The site on this carboxymuconolactone decarboxylase family protein from Nocardia posed a mixed chemical problem: a binder had to accommodate a surface rich in arginine and lysine, a helical stretch of alanines and serines, and a group of aromatic and aliphatic side chains. The starting point was an acidic, helical minibinder of 94 residues. All structures and all effects of substitutions were inferred from computational predictions, not measured.

Target sequence: MRPSLDKVMPEAWEAAEAFSSAIRSAVLRRGLSAQETEFIKLRASQLNACAFCVELHSREARRAGIAQQQLDVLPAWRETGLFDERQRAVLAVAEAATVLPTTDESEADLVGARRVLGEEAFVAAEWVAVTINAFNRISILSRHTVRPRDTEGKIIR

Starting binder sequence: GDDDDDDDDVKAEKEIAKLLREIADKAEDAGEEIEEIKKILKQIRKIAEKHLQDAFFKDHVLDFVDEAEELADDDEDEVDEIEDAAEDLLEGLR

Predicted starting complex, target first:
């Protein structure tokens, strides 16, 4: 069993939690909504195949009021008209920041997202994407597990 | 300023995370700790109401406290649900 990064180096984990907290606070003041933050976190988690983070941010996205239909089709968001202009912009940021290196297409996506979001919200979206990518890696490398839940969301013991 | 507000939220979230971990530990020890859990829930509520400026996270914390207080009052057998809810809230800080 691989050691857990957060258990073996709790001081590093505390710093990561503080970093995440600072980003969460700052992005709200810069015009990025809780829903937009969760779209970024969930999409990046899907792209990195972090099962723990996908489960966590699916729950957080629902708590933020994101419609279940949008969550169901999120992996194919480019193929549907169910996402508004700002939602598509933050999803484009999540893609470009997660799938590296950037390409001419993802660079063009970033230019478009900046135009839609404005400078401050665009930078905020990029910070959210950087942050979730770090947490995706921590959970994957630590093998953080998804606990089974019943149909009501209660942990199955 | 704005930098002070961000620092205030970070400090409050750190203290709430510490108290949530304490609740999870005490819930594992079963109902003998239920009155101590209720005291900690009051501390969390006070911190959230006084210091959290992020309304979304603040509402999540207060919803947790309301639910956990109901569970603590209903039956000592529901402490596992309090532990689970505290751990879910801790995960949400990520």
């Amino acid at each position: 069993m691989r050691p857990s990064l957060d258990k073996v180096m709790p001081e590093a984990w505390e710093a990561a939690e503080a970093f995440s907290s600072a980003i969460r606070s700052a992005v709200l003041r810069r015009g990025l909504s809780a829903q937009e933050t969760e779209f970024i976190k969930l999409r990046a988690s899907q792209l990195n195949a972090c099962a723990f983070c996908v489960e966590l941010h699916s729950r957080e996205a629902r708590r933020a009021g994101i419609a279940q239909q949008q969550l169901d089709v999120l992996p194919a968001w480019r193929e549907t008209g169910l996402f508004d202009e700002r939602q598509r912009a933050v999803l484009a940021v999540a893609e470009a920041a997660t799938v590296l290196p950037t390409t001419d297409e993802s660079e063009a996506d970033l230019v478009g997202a900046r135009r839609v979001l404005g400078e401050e919200a665009f930078v905020a979206a990029e910070w959210v994407a950087v942050t979730i990518n770090a947490f995706n890696r921590i959970s994957i490398l630590s093998r953080h597990t998804v606990r089974p839940r019943d149909t009501e969301g209660k942990i199955i013991r | 300023g704005d930098d002070d507000d961000d620092d205030d939220d970070v400090k409050a979230e750190k203290e709430i995370a510490k108290l949530l971990r304490e609740i999870a530990d005490k819930a594992e020890d079963a109902g003998e700790e239920i009155e101590e859990i209720k005291k900690i829930l009051k501390q969390i509520r006070k911190i959230a109401e006084k210091h959290l400026q992020d309304a979304f996270f603040k509402d999540h914390v207060l919803d947790f406290v309301d639910e956990a207080e109901e569970l603590a009052d209903d039956d000592e057998d529901e402490v596992d649900e309090i532990e689970d809810a505290a751990e879910d809230l801790l995960e949400g800080l990520r």

Each design was built on, and compared with, the best binder so far, called the baseline. Substitutions always refer to the binder.

The predicted effect of D6V+E83D on affinity was beneficial, and both were kept. In helix 1, binder Asp6 had formed a hydrogen bond to target Ser25 and a salt bridge to Arg29. Valine instead lay against target Ala22, Ser25 and Ala26, a surface plausibly suited to a small nonpolar group. In helix 4, the shorter Asp83 lost its salt bridge to target Arg157. Neither substitution was tested alone.

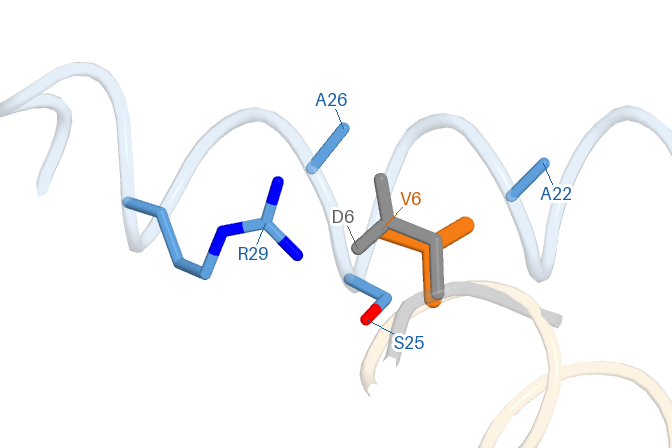
D6V is shown with target Ala22, Ser25, Ala26 and Arg29, with the old side chain gray, the new one orange and target residues blue. Only one of the repeated predictions is pictured each time, with dashes for its possible hydrogen bonds; some don't hold up in repeat predictions, and the text doesn't count them.

The E13P+E81D+E91L+R94K variant was predicted to be a much weaker binder than the baseline. Proline, which tends to disrupt helices, removed the links from binder position 13 to target Ser21 and Arg24. Binder Asp81 still paired with target Lys154, while Leu91 retained target Phe52 and Leu56 but could not pair with Arg59. The binder's terminal Lys94 gained a salt bridge to target Glu17 but left Phe52 and Leu56.

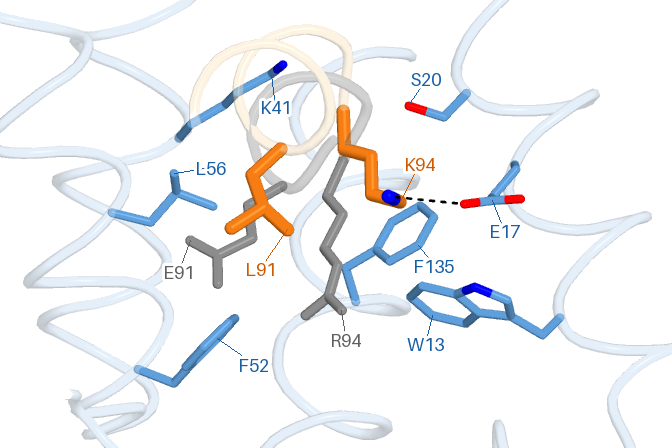
R94K and E91L are shown with target Trp13, Glu17, Phe52, Leu56 and Phe135.

The set D9E+R21I+D80N+R94K underperformed the baseline in the prediction. Binder Glu9 lost the hydrogen bond to target Ser25, and Ile21 and Asn80 gave up salt bridges to target Glu17 and Arg157, respectively. Binder Lys94 kept only target Trp13 and Phe135. Any of these losses could have contributed.

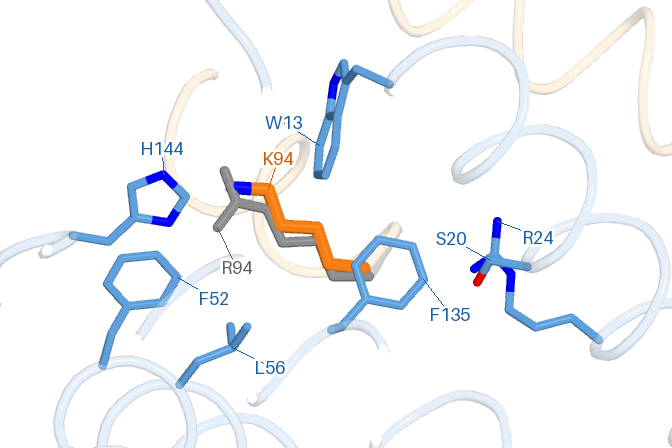
R94K is shown with target Trp13, Ser20, Phe52, Leu56 and Phe135.

With D2Y+K14N+D84M in the binder, predicted affinity fell sharply. Binder Asp2 had rested on target Arg29, Lys14 had paired with target Glu14, and Asp84 had bridged target Arg147 and Arg157. The variant could not be placed reliably on the target, so the loss of charge pairing was only a possible cause.

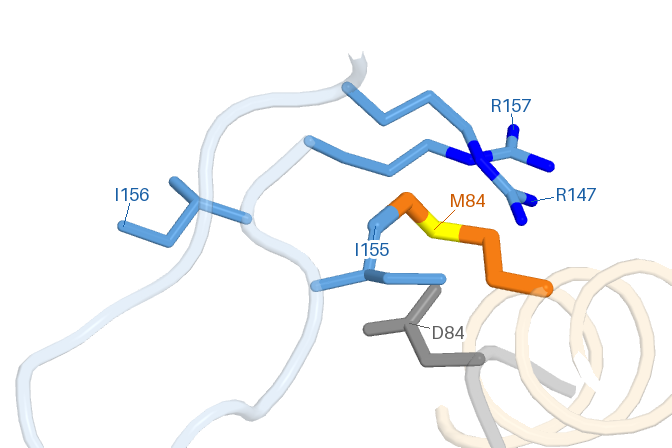
D84M is shown with target Arg147, Ile155 and Arg157.

The computed effect of E13T+R94Q was favorable, and the pair entered the baseline. Binder Thr13 kept the hydrogen bond to target Ser21 but not the salt bridge to Arg24, which gained a hydrogen bond to the backbone of binder Gly92. Binder Gln94 stayed against target Trp13, Leu56 and Phe135, though not Phe52. A neutral side chain may have suited this largely nonpolar patch, but its effect was not isolated.

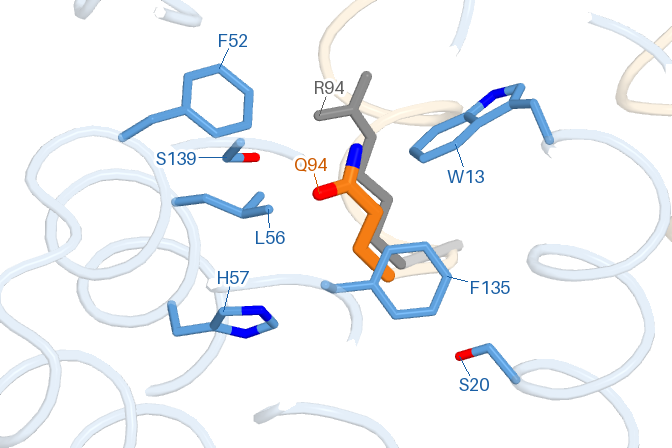
R94Q is shown with target Trp13, Phe52, Leu56 and Phe135.

The D5P+D80N+E91S+G92E design was expected to bind far more weakly than the baseline. Binder Glu92 placed a negative charge beside target Glu60, a likely repulsion, and Ser91 no longer reached target Phe52 or Arg59. Binder Pro5, in helix 1, lost contact with target Arg29, and Asn80 lacked the salt bridge to target Arg157.

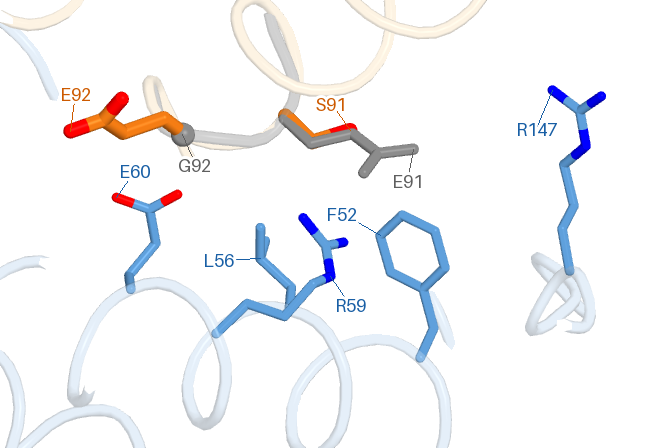
E91S and G92E are shown with target Phe52, Leu56, Arg59 and Glu60.

The substitution L93I outperformed the baseline in the prediction and was carried forward. At the end of helix 4, leucine had offered only a backbone hydrogen bond to target Ser20. Isoleucine kept it, added another to target Arg24 and leaned against Glu17. Because the two residues are isomers, the gain probably reflected shape, with branching nearer the backbone fitting better here.

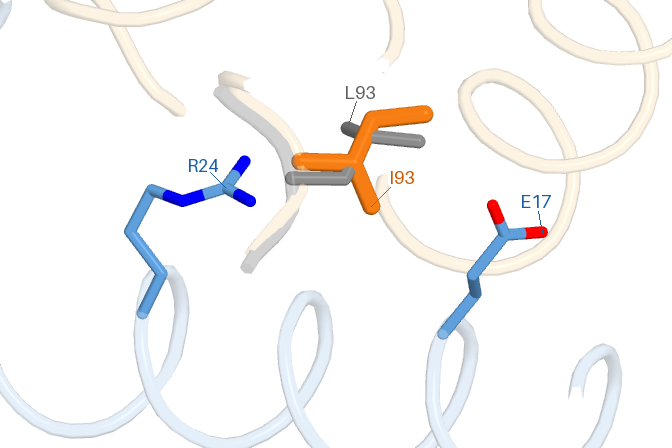
L93I is shown with target Glu17 and Arg24.

When D54Y+D63A+D84K was introduced, modelled affinity fell. Binder Tyr54, in a loop, kept target Leu28 but lost the salt bridge to Arg24, and Ala63, in helix 3, lost the one to target Arg63. Binder Lys84 hydrogen-bonded to the backbone of target Ile155, but put a positive charge where aspartate had paired with Arg147 and Arg157. Poorer charge complementarity was the likely explanation.

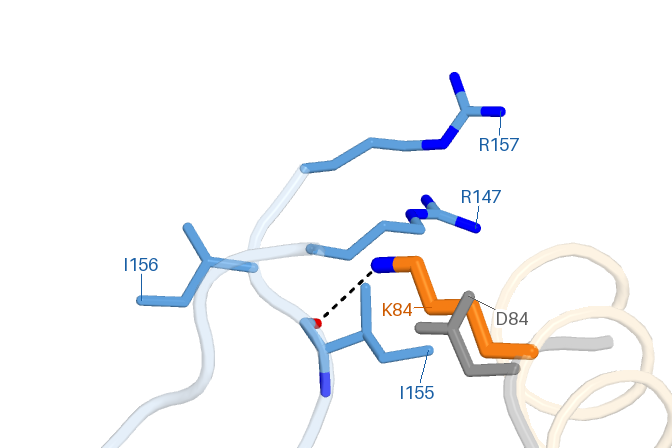
D84K is shown with target Arg147, Ile155 and Arg157.

The predicted effect of I47V+F56Y+D88N+I93Q was strongly detrimental. Binder Asp88 had formed salt bridges with target Arg59, Arg147 and Arg149, whereas asparagine made only a hydrogen bond to Arg149. Binder Gln93 lost target Glu17 and Arg24, and Tyr56 traded contact with target Arg63 for a hydrogen bond to the Ala64 backbone. Binder position 47, in helix 2, stayed off the interface.

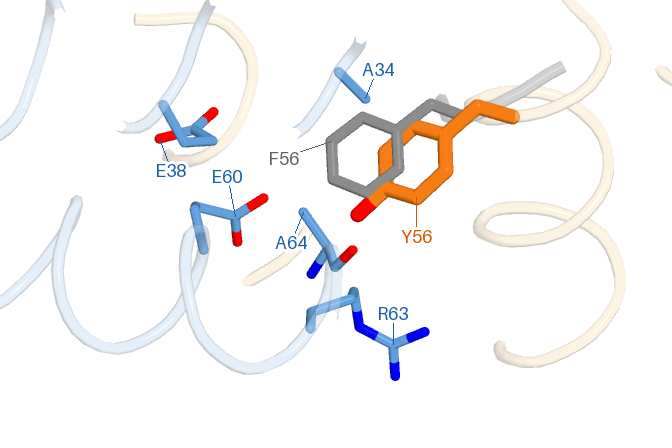
F56Y is shown with target Ala34, Arg63 and Ala64.

The F56W+Q94K variant was modelled as a much weaker binder than the baseline. Binder Trp56 touched the same target residues as phenylalanine, although its bulk may have carried a cost. Binder Lys94 lost target Leu56 and the backbone hydrogen bond to Ser20. Lysine here had repeatedly accompanied poorer predictions, but always alongside other substitutions.

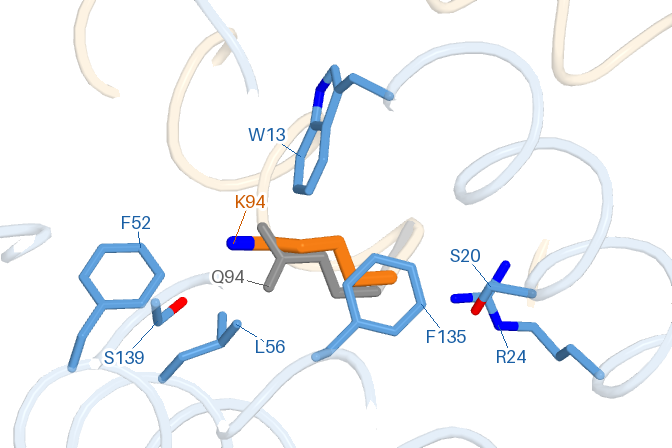
Q94K is shown with target Trp13, Ser20, Leu56 and Phe135.

The substitution F57M fell short of the baseline in computed binding. In helix 3, phenylalanine had only grazed target Arg24, whereas methionine settled against it. Meanwhile, binder Ile93 lost its contacts with target Glu17 and Ser20, suggesting that the new contact came at the expense of the fit at the binder's C-terminus.

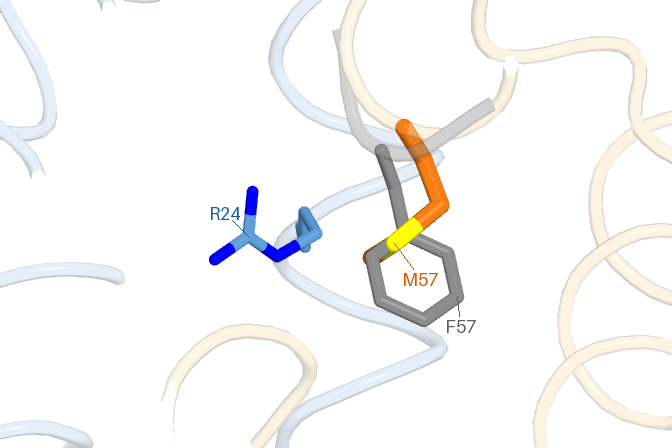
F57M is shown with target Arg24.

With D59N+D80N+I93L in place, expected affinity dropped steeply. Returning to leucine at binder position 93 removed the contacts with target Glu17 and Arg24 and undid an isolated gain, so it probably contributed. Binder Asn80 again lacked its salt bridge, while position 59, in helix 3, had no lasting target contact in either form.

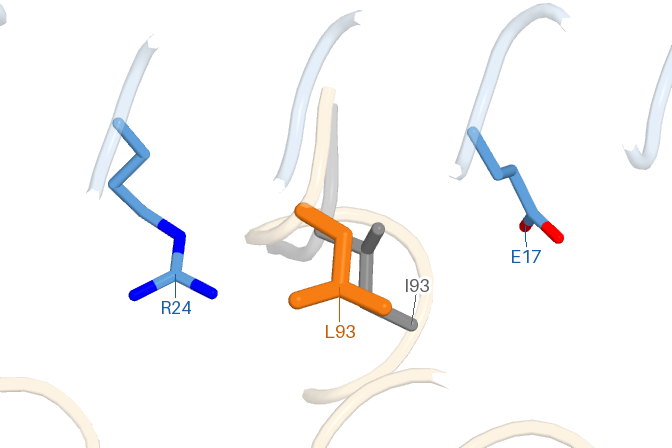
I93L is shown with target Glu17 and Arg24.

The modelled effect of D5A+A24R+G92A was beneficial, and this design became the baseline. Binder Ala92 preserved the backbone hydrogen bond to target Arg24. In helix 1, binder Ala5 only brushed the target, and binder Arg24 made no persistent contact. The contacts did not explain the gain, although alanine favors helices more than glycine or aspartate does.

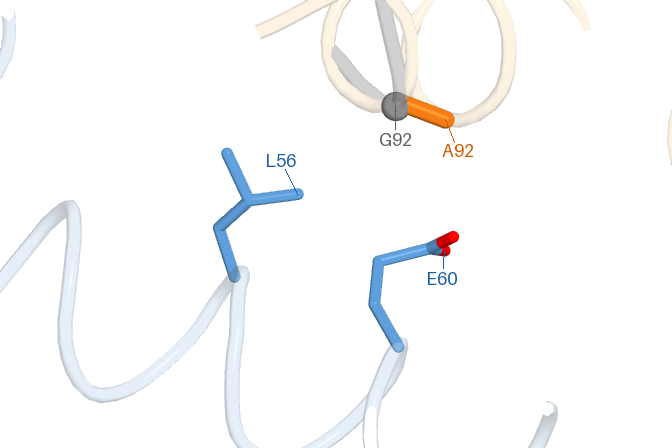
G92A is shown with target Leu56 and Glu60.

The D80T+D84P variant was predicted to bind much less well than the baseline. Binder Thr80 disengaged from target Arg157, and Pro84 kept target Ile155 but lost the salt bridges to Arg147 and Arg157. Proline may also have distorted helix 4.

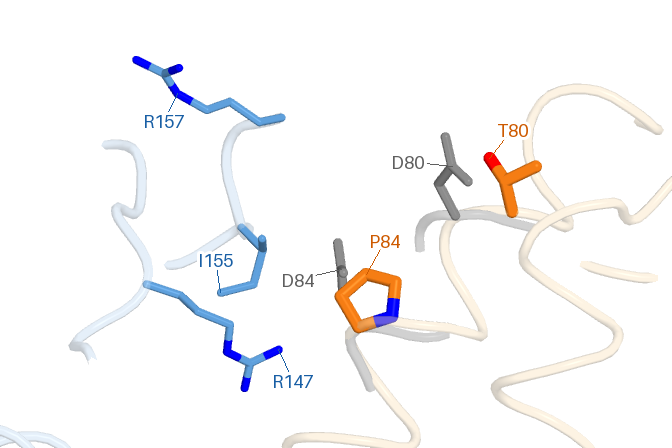
D84P and D80T are shown with target Arg147, Ile155 and Arg157.

The set Q53N+D80N roughly matched the baseline in the prediction and was not adopted. Binder loop position 53 lost a marginal contact with target Arg29. Binder Asn80 kept its packing and backbone hydrogen bond with target Arg157, suggesting that the salt bridge it gave up was dispensable.

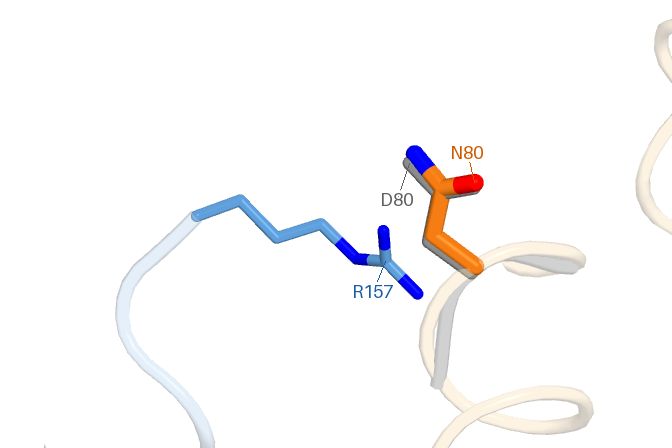
D80N is shown with target Arg157.

When K18R+L41I+E78N+D80N was introduced, predicted affinity rose, and all were retained. Binder positions 18 in helix 1, 41 in helix 2 and 78 in a loop had no stable target contact before or after, and Asn80 again held target Arg157 without a salt bridge. The contacts left this improvement unexplained.

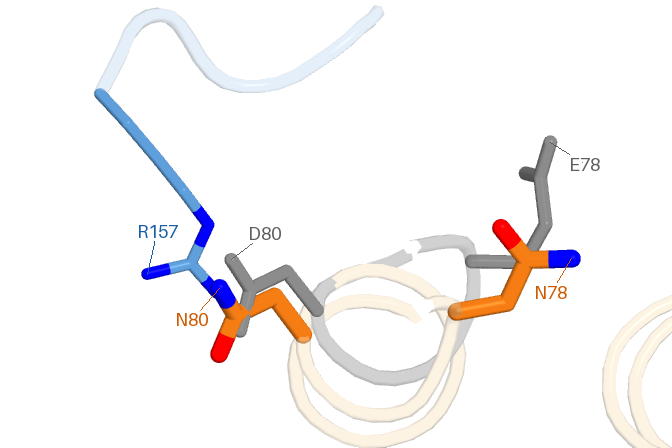
D80N and E78N are shown with target Arg157.

This last design was the best overall, predicted to be far better than the start and to form a confidently modelled interface. It carried D5A+D6V+E13T+K18R+A24R+L41I+E78N+D80N+E83D+G92A+L93I+R94Q.

Final binder sequence: GDDDAVDDDVKATKEIARLLREIRDKAEDAGEEIEEIKKIIKQIRKIAEKHLQDAFFKDHVLDFVDEAEELADDDEDNVNEIDDAAEDLLEAIQ

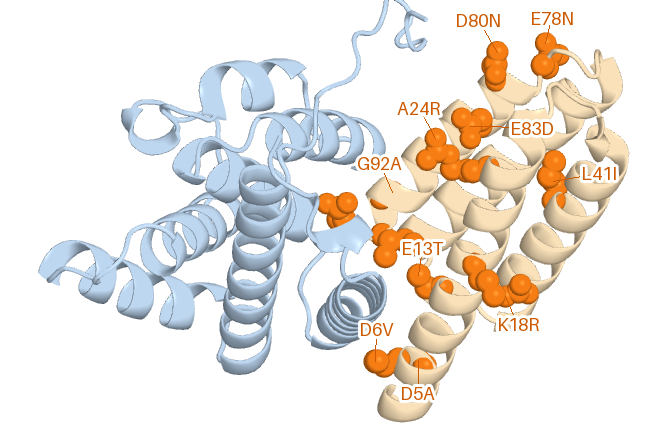
The final complex is shown with the target pale blue, the binder pale orange and side chains that differ from the start as orange spheres.

Overall, the predictions favored an acidic face on binder helix 4, with Asp84, Glu87, Asp88 and Glu91 meeting target Arg59, Arg147, Arg149 and Arg157, although position 80 tolerated neutral asparagine. At the binder's C-terminus, they favored small Ala92, branched Ile93 and neutral Gln94, with backbone hydrogen bonds to target Ser20, Arg24 and Lys41. Compact binder Val6 and Thr13 suited the target's alanine and serine stretch, and phenylalanine remained preferred at binder positions 56 and 57.

The predictions disfavored designs that removed the acids at binder positions 84, 88 or 91, put proline in a helix, or carried Glu92, Lys94, Met57 or a larger ring at position 56. Only the preferences at positions 57 and 93 rested on single substitutions; the others were inferred from contacts and combined changes.